The target was an acetyltransferase of the GNAT family from Rhizobiaceae. Its binding site spanned helices, strands and loops, with a hydrophobic patch bordered by charged side chains.

Target sequence: MPVRIVAGQDVAIAGWAGEQLGVQFQEPYTAFGFVDASGSLCGACVLNDYYPGGNVEITYVGPQSITRRIASFMARFCFEELQATRVTAKTKRSNVTVRRLLPKGGFAFEYTQKRYFGPRSGDDALVFVLFRENAGKWLRRPSN

Starting minibinder, 70 residues: KFSLVRWRNSAILFAMVENAPPEFRPVFERILREYREFMDRNGDKLSDEEARRVFRIYMRRMEEYARRNR

Predicted starting complex, target first:
């Protein structure tokens, strides 16, 4: 069963996402929720730090890894609808799983924000970027 | 000028296209394309309230099509 995508409920969705991560997202943002067949929210993507023609930052959260369909949806929204030239993703240094996944999606490491999430080196934010010219595989709608 | 209102409205219409049954999707994509072209041409001239009114017109076109072709 494909998930249903919810938009237009930014405060509720970003609130759910923030609760999962232990943070509070600051406006301005927009968010997509991903609802499974049972009607439960099973993932979210929060978009912030948008500069028209430039950057947008995304944060995906959920108990399951992002699917190819959701990744393609987000890439098409960011690069085609918003006309961003780059998408930023941050993860903790300690989050080895995401650090390994992002390069497979075409993200490149850009820099470190030391102690961004807390007082230890494991709390550093590793900042990754996906440039529009490297996003091509995501911009095609996957077959059902 | 691209604004938070336009950002949210674009997100809603984009999700409506993605959620659409496959048979409706080409029509929804055409409506979205027309909305985008209108907003690219005119969006900087609109107040937030005018932008919401334009958004409602395009959203209602998608909803009415789905209702009539259910």
């Amino acid at each position: 069963m494909p998930v249903r995508i919810v938009a237009g409920q930014d405060v509720a969705i970003a609130g759910w996402a923030g609760e999962q991560l232990g943070v509070q997202f600051q406006e301005p943002y927009t968010a997509f929720g991903f609802v499974d067949a049972s009607g439960s929210l099973c993932g979210a993507c929060v978009l912030n730090d948008y500069y028209p023609g430039g950057n947008v930052e995304i944060t995906y959260v959920g108990p399951q890894s992002i699917t190819r369909r959701i990744a393609s949806f987000m890439a098409r929204f960011c690069f085609e609808e918003l006309q961003a030239t780059r998408v930023t993703a941050k993860t903790k240094r300690s989050n080895v799983t995401v650090r390994r996944l992002l390069p497979k999606g075409g993200f490149a490491f850009e820099y470190t924000q030391k102690r961004y999430f807390g007082p230890r080196s494991g709390d550093d934010a590793l900042v990754f970027v996906l440039f529009r010219e490297n996003a091509g595989k995501w911009l095609r709608r996957p077959s059902n | 000028k691209f604004s938070l209102v336009r950002w949210r409205n674009s997100a809603i219409l984009f999700a409506m296209v993605e959620n659409a049954p496959p048979e409706f999707r080409p029509v929804f994509e055409r409506i979205l394309r027309e909305y985008r072209e209108f907003m690219d041409r005119n969006g900087d001239k609109l107040s937030d309230e005018e932008a919401r009114r334009v958004f409602r017109i395009y959203m209602r076109r998608m909803e009415e099509y789905a209702r009539r072709n259910r």

All structures and shifts in binding described here came from prediction, not experiment.

The binder's first helix lay across the site, with Ala11, Phe14 and Ala15 against the patch formed by target Ile5, Phe32, Phe73 and Phe77. Its second helix added charged contacts. Each mutant was built on the best design so far, the current lead, and compared with it.

## Mutant 1: K1D

The model indicated that K1D left binding essentially intact. Neither lysine nor aspartate held a steady target contact from the binder's N-terminal loop, which probably explained why reversing the charge mattered little. The starting design remained the lead.

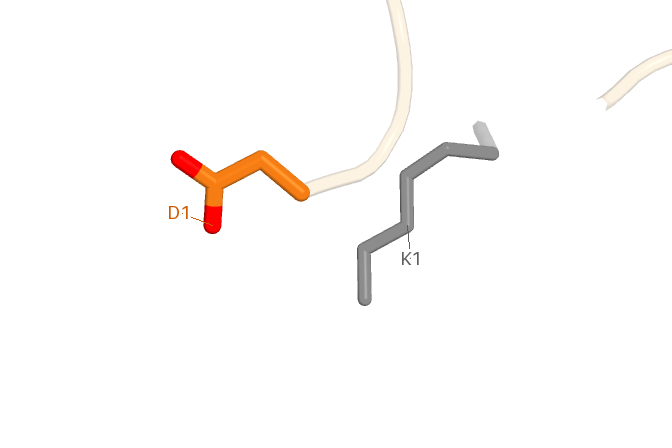
K1D, with no target residue near enough to draw; close-ups show old side chains in gray, new ones in orange and target residues in blue. Dashes in these pictures mark polar contacts in a single prediction; the text counts only contacts that most of the models share.

## Mutant 2: S10M/F14L/E29G

Between the current lead and S10M/F14L/E29G, the better predicted binder was the lead. In the first helix, Met10 packed on target Glu81, which serine had only grazed, while Leu14 kept phenylalanine's contacts except target Arg76. In the second, Gly29 could not replace glutamate's salt bridge to target Arg141, and binder Glu18 lost its bridge to that arginine too. The lost charge pairing may have mattered, but no single change could be blamed.

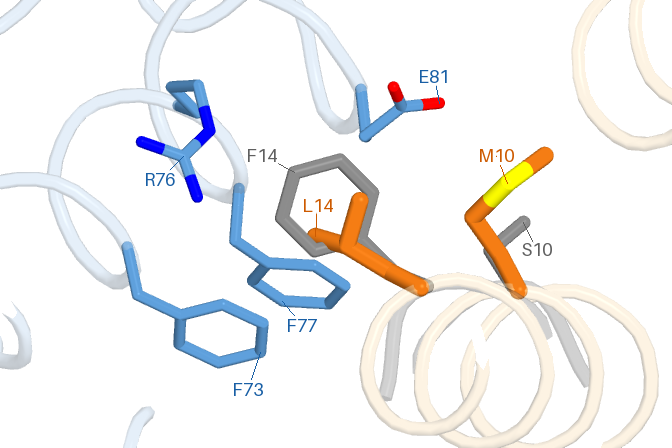
F14L and S10M beside target Phe73, Arg76, Phe77 and Glu81.

## Mutant 3: E18Y

E18Y was predicted to make the binder less potent than the current lead. Glu18, in the first helix, had formed salt bridges with target Arg69, Arg76 and Arg141. Tyrosine packed on target Ile5, Arg69 and Phe73 but offered no negative charge, suggesting that packing could not substitute for a carboxylate among these arginines.

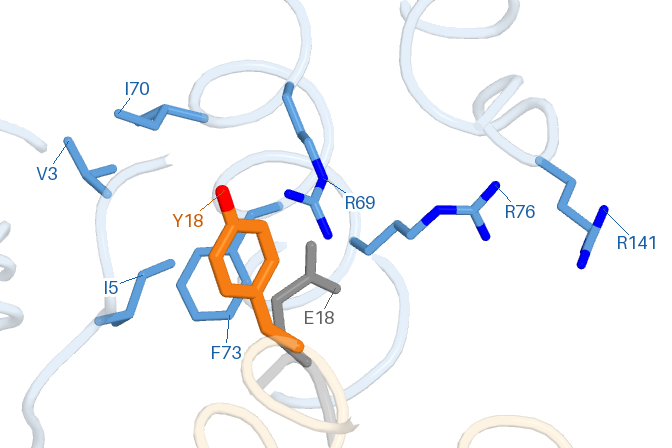
E18Y among target Ile5, Arg69, Phe73, Arg76 and Arg141.

## Mutant 4: F2Y/F14L/E18K

For F2Y/F14L/E18K, predicted binding deteriorated sharply. The mutant could not be placed reliably on the target, so its contacts were unknown. Putting lysine where glutamate had paired with the target's arginines was a plausible cause, though the accompanying changes prevented a firm conclusion.

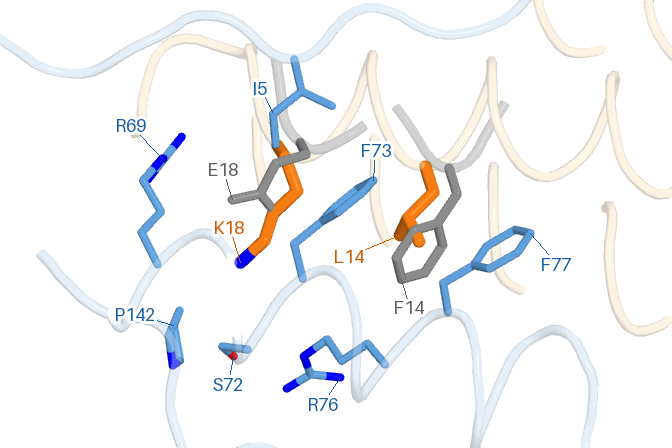
E18K and F14L with target Arg69, Phe73, Arg76 and Phe77.

## Mutant 5: F14G/A15L/N19D

When F14G/A15L/N19D was applied, computed binding went far down. The binder shifted on the target. Gly14 lost the phenyl ring's packing on target Phe73, Arg76, Phe77 and Glu81, while the larger Leu15 reached target Phe73 as well as Ile5. Asp19 traded asparagine's hydrogen bond to the target Ile5 backbone for a salt bridge with target Arg69, which binder Glu18 lost. Together, the changes probably unseated the first helix.

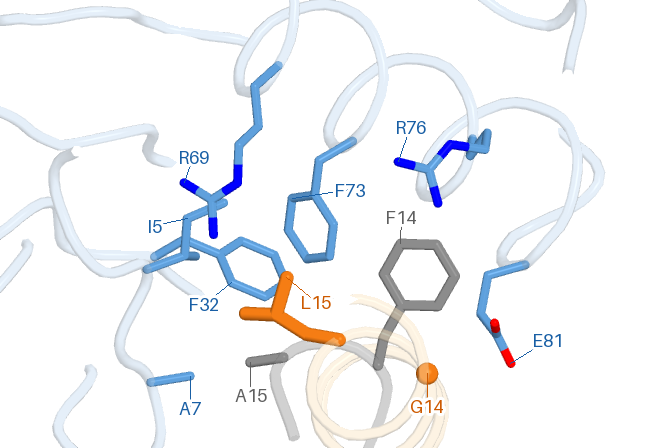
A15L and F14G near target Ile5, Phe32, Phe73, Arg76 and Glu81.

## Mutant 6: F2M

With F2M applied, predicted binding was maintained. Phe2, in the binder's opening loop, had rested on target Tyr50 and Pro52, whereas methionine lay against target Tyr50 and Leu82. This edge seemed to accept either hydrophobic side chain. The lead stayed as it was.

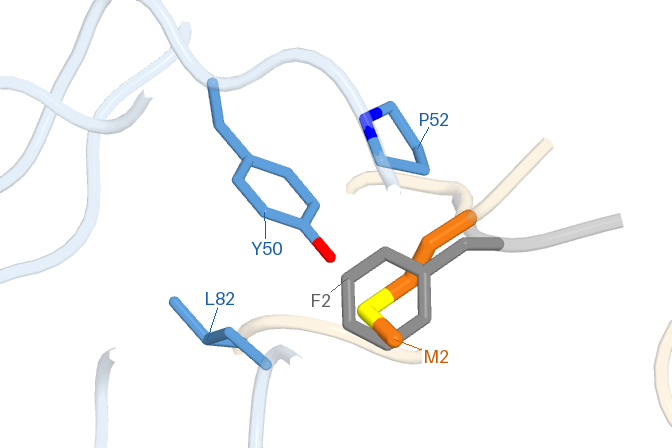
F2M beside target Tyr50, Pro52 and Leu82.

## Mutant 7: W7Q

The model indicated that W7Q strengthened the interface. Trp7, in the first helix, had packed against target Pro28, Tyr29, Thr30, Leu47, Tyr50, Phe77 and Leu82, yet glutamine retained only Tyr50. The contacts did not explain the gain, although the bulky indole may have fitted awkwardly. W7Q was carried forward as the current lead.

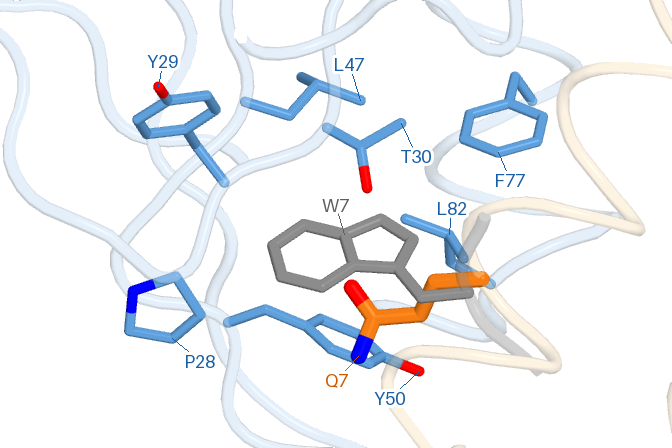
W7Q with target Pro28, Tyr29, Thr30, Leu47, Tyr50, Phe77 and Leu82.

## Mutant 8: R8S/E18Y/R25Q

Of the current lead and R8S/E18Y/R25Q, the lead was by far the better predicted binder. Ser8 lost arginine's hydrogen bond to the target Gly8 backbone and only brushed target Asp10. Gln25 replaced a like-charge approach to target Arg141 with a hydrogen bond. Tyr18 made hydrogen bonds with target Arg69 and Arg76 but gave up glutamate's salt bridges, a likely part of the cost given the result for E18Y alone.

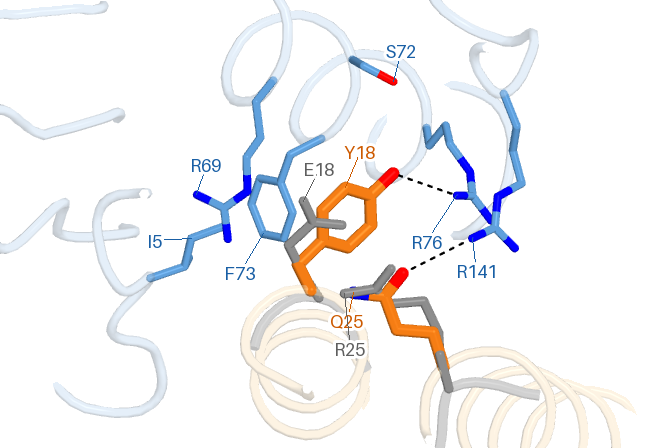
E18Y and R25Q near target Arg69, Phe73, Arg76 and Arg141.

## Mutant 9: L4V/S10K/F14L

L4V/S10K/F14L was expected to render the binder less potent. The mutant adopted a different pose. Val4 occupied the area around target Phe73, Phe77 and Glu81, while Leu14 moved to target Pro28, formerly the partner of binder Leu4. Lys10 paired with target Asp10. That attraction may have encouraged the rearrangement, but the changes were not separated.

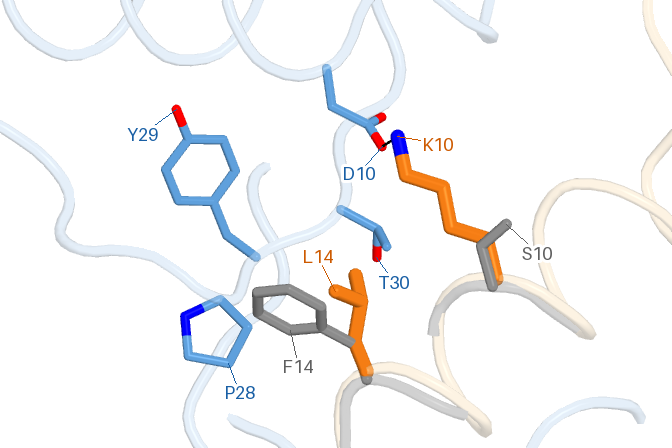
F14L and S10K with target Asp10, Pro28, Tyr29 and Thr30, the old binder overlaid on the new pose.

## Mutant 10: A15F

For A15F, modelled binding deteriorated severely. Ala15 had sat against target Ile5, and with phenylalanine there, no dependable binding arrangement emerged. The first helix probably approached the target too closely here to admit a ring, a reading consistent with the shifted pose of the Leu15 mutant.

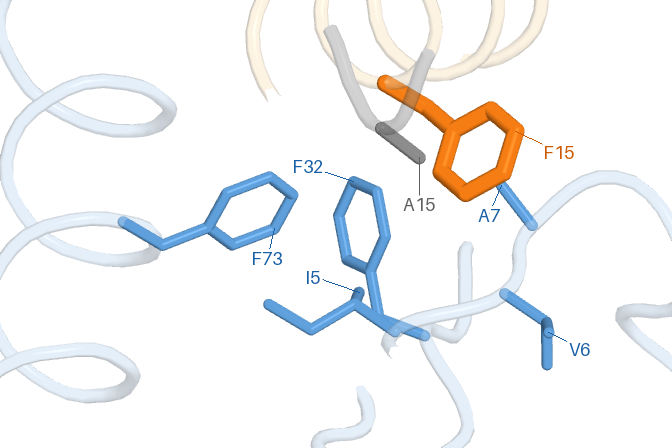
A15F near target Ile5, Val6, Ala7, Phe32 and Phe73.

## Mutant 11: V17K

When V17K was introduced, predicted binding went down. Val17, in the first helix, had made only glancing contact with target Arg141. Lysine brought a positive charge close to target Arg76 and Arg141, and neighbouring binder Glu18 lost its bridges to target Arg69 and Arg141. Repulsion and disrupted charge pairing were likely explanations.

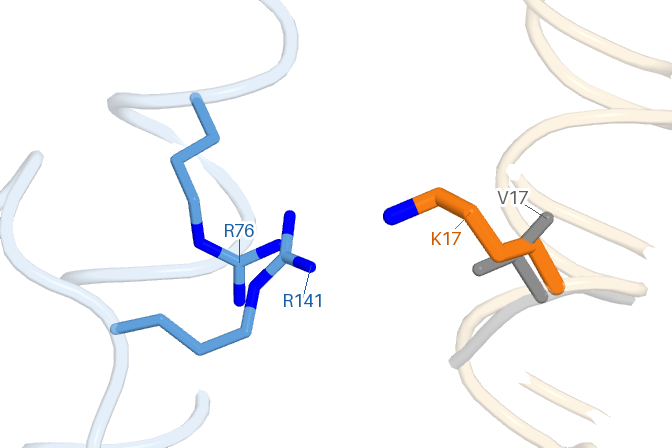
V17K beside target Arg76 and Arg141.

## Mutant 12: L4H/I12F/E18Q

With L4H/I12F/E18Q applied, computed binding was greatly reduced. His4 touched target Tyr29 as well as Pro28, and Phe12 kept target Ala7 but lost Gly8. Gln18, similar to glutamate in shape but neutral, retained only packing on target Phe73. Binder Arg8 and Ala15 also lost their contacts. The missing carboplate-like charge at position 18 again fitted the outcome, although added bulk at position 12 could have contributed.

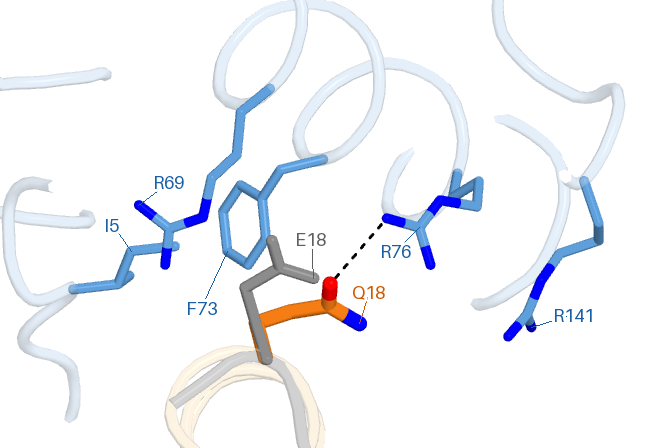
E18Q among target Ile5, Arg69, Phe73, Arg76 and Arg141.

## Mutant 13: R8H

According to the model, R8H left binding about the same. Histidine still packed on target Gly8, and it exchanged arginine's hydrogen bond to that backbone for one to target Asp10. One polar contact apparently compensated for the other. The lead kept Arg8.

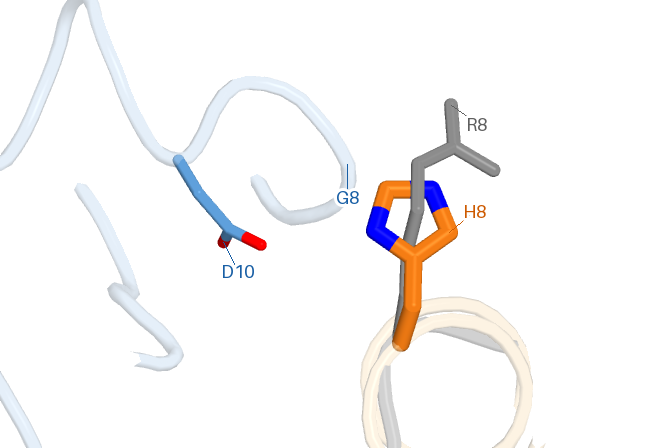
R8H beside target Gly8 and Asp10.

## Mutant 14: I12V/F14L/M59R

Between the current lead and I12V/F14L/M59R, the better predicted binder was the mutant. The shorter Val12 kept target Ala7 and released Gly8, while Leu14 preserved phenylalanine's packing on target Phe73, Arg76, Phe77 and Glu81. Position 59, in the third helix, had no lasting target contact before or after.

Nearby, target Arg76 switched its salt bridge from binder Glu18 to Glu29, Glu18 gained packing on target Arg69, and binder Gln7 reached target Leu82. The helices may have settled more comfortably, but no change could be credited alone. All three were carried into the new lead.

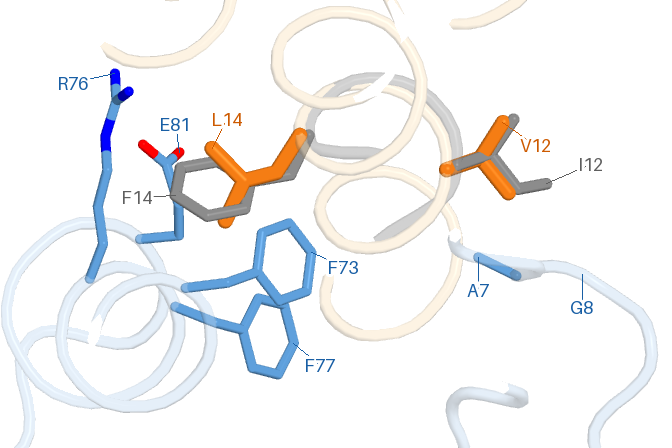
F14L and I12V with target Ala7, Gly8, Phe73, Arg76, Phe77 and Glu81.

## Mutant 15: S10T

S10T was predicted to leave the binder less potent than the current lead. Serine had lightly touched target Phe77 and Glu81, whereas threonine packed on Glu81. Binder Phe2 lost target Pro52, and target Arg76 left binder Leu14 and Glu29 to pair with Glu18. The extra methyl group may have nudged the helix, though the contacts gave no clear cause.

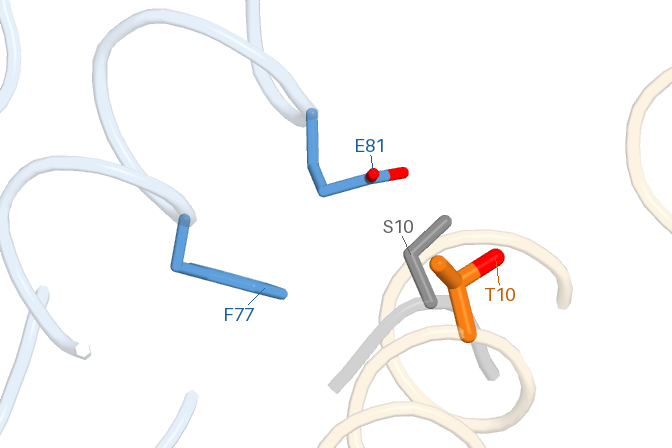
S10T beside target Phe77 and Glu81.

## Mutant 16: K1D/L14F/E63I

For K1D/L14F/E63I, predicted binding persisted with little difference. Asp1 just grazed target Pro52, and position 63, in the third helix, stayed clear of the target. Phe14 covered the same target residues as leucine, so the central packing was largely preserved. The lead was retained.

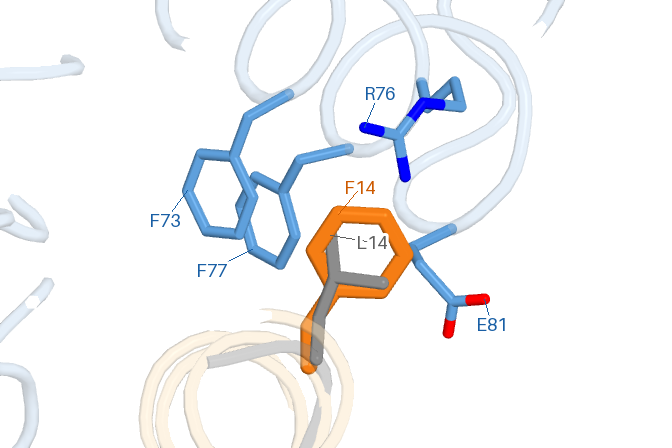
L14F against target Phe73, Arg76, Phe77 and Glu81.

## Mutant 17: L14F

When L14F was applied alone, computed binding stayed flat. Phenylalanine again matched leucine's contacts, while target Arg76 returned from binder Glu29 to Glu18. Either side chain seemed to suit the patch, suggesting that the earlier gain owed more to I12V, M59R or both than to F14L. The lead kept Leu14.

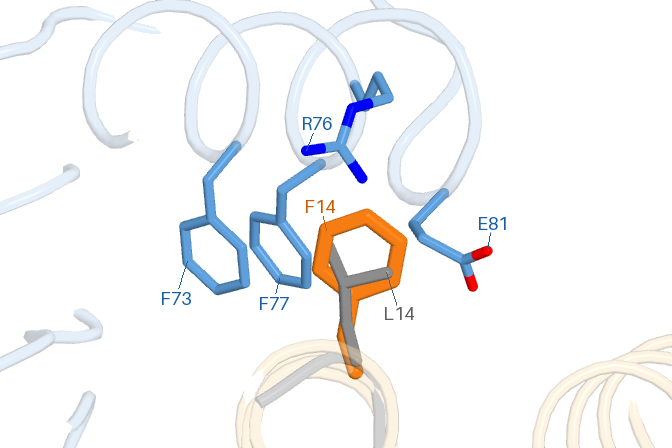
L14F with target Phe73, Arg76, Phe77 and Glu81.

## The resulting design

The best design carried W7Q/I12V/F14L/M59R. It was predicted to bind better than the starting design, with a confidently modelled interface.

Final sequence: KFSLVRQRNSAVLLAMVENAPPEFRPVFERILREYREFMDRNGDKLSDEEARRVFRIYRRRMEEYARRNR

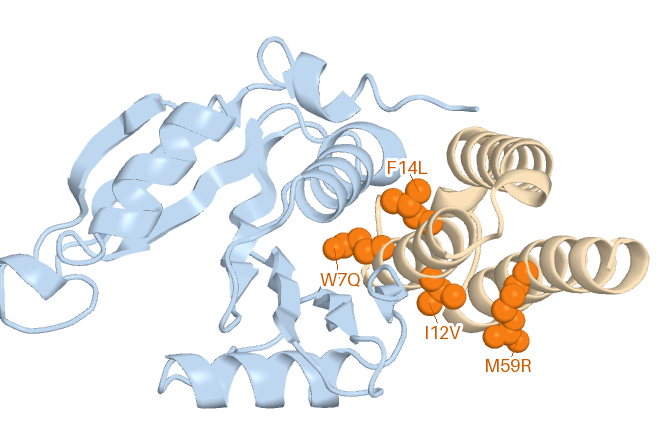
The final complex, with the target in pale blue, the binder in pale orange and side chains differing from the start as orange spheres.

## What this target wanted

The predictions favored a closely seated first helix, with leucine or phenylalanine at binder position 14 against target Phe73 and Phe77, and a small alanine at 15 against target Ile5. Binder Ala11 and Val12 completed this packing, and Asn19 hydrogen-bonded to the target Ile5 backbone, though none was tested alone.

They also favored glutamate at binder position 18, since every mutant replacing it fared worse. In the final model it paired with target Arg69, while binder Glu29 paired with target Arg76 and binder Arg36 with target Glu81. Toward the binder's N-terminus, glutamine was preferred to tryptophan at 7, arginine or histidine served at 8, and phenylalanine or methionine at 2.

The changes to avoid, by these predictions, were bulk at binder position 15, positive charge at 17 or 18 near the target's arginines, and probably loss of the side chain at 14 or enlargement of Ser10.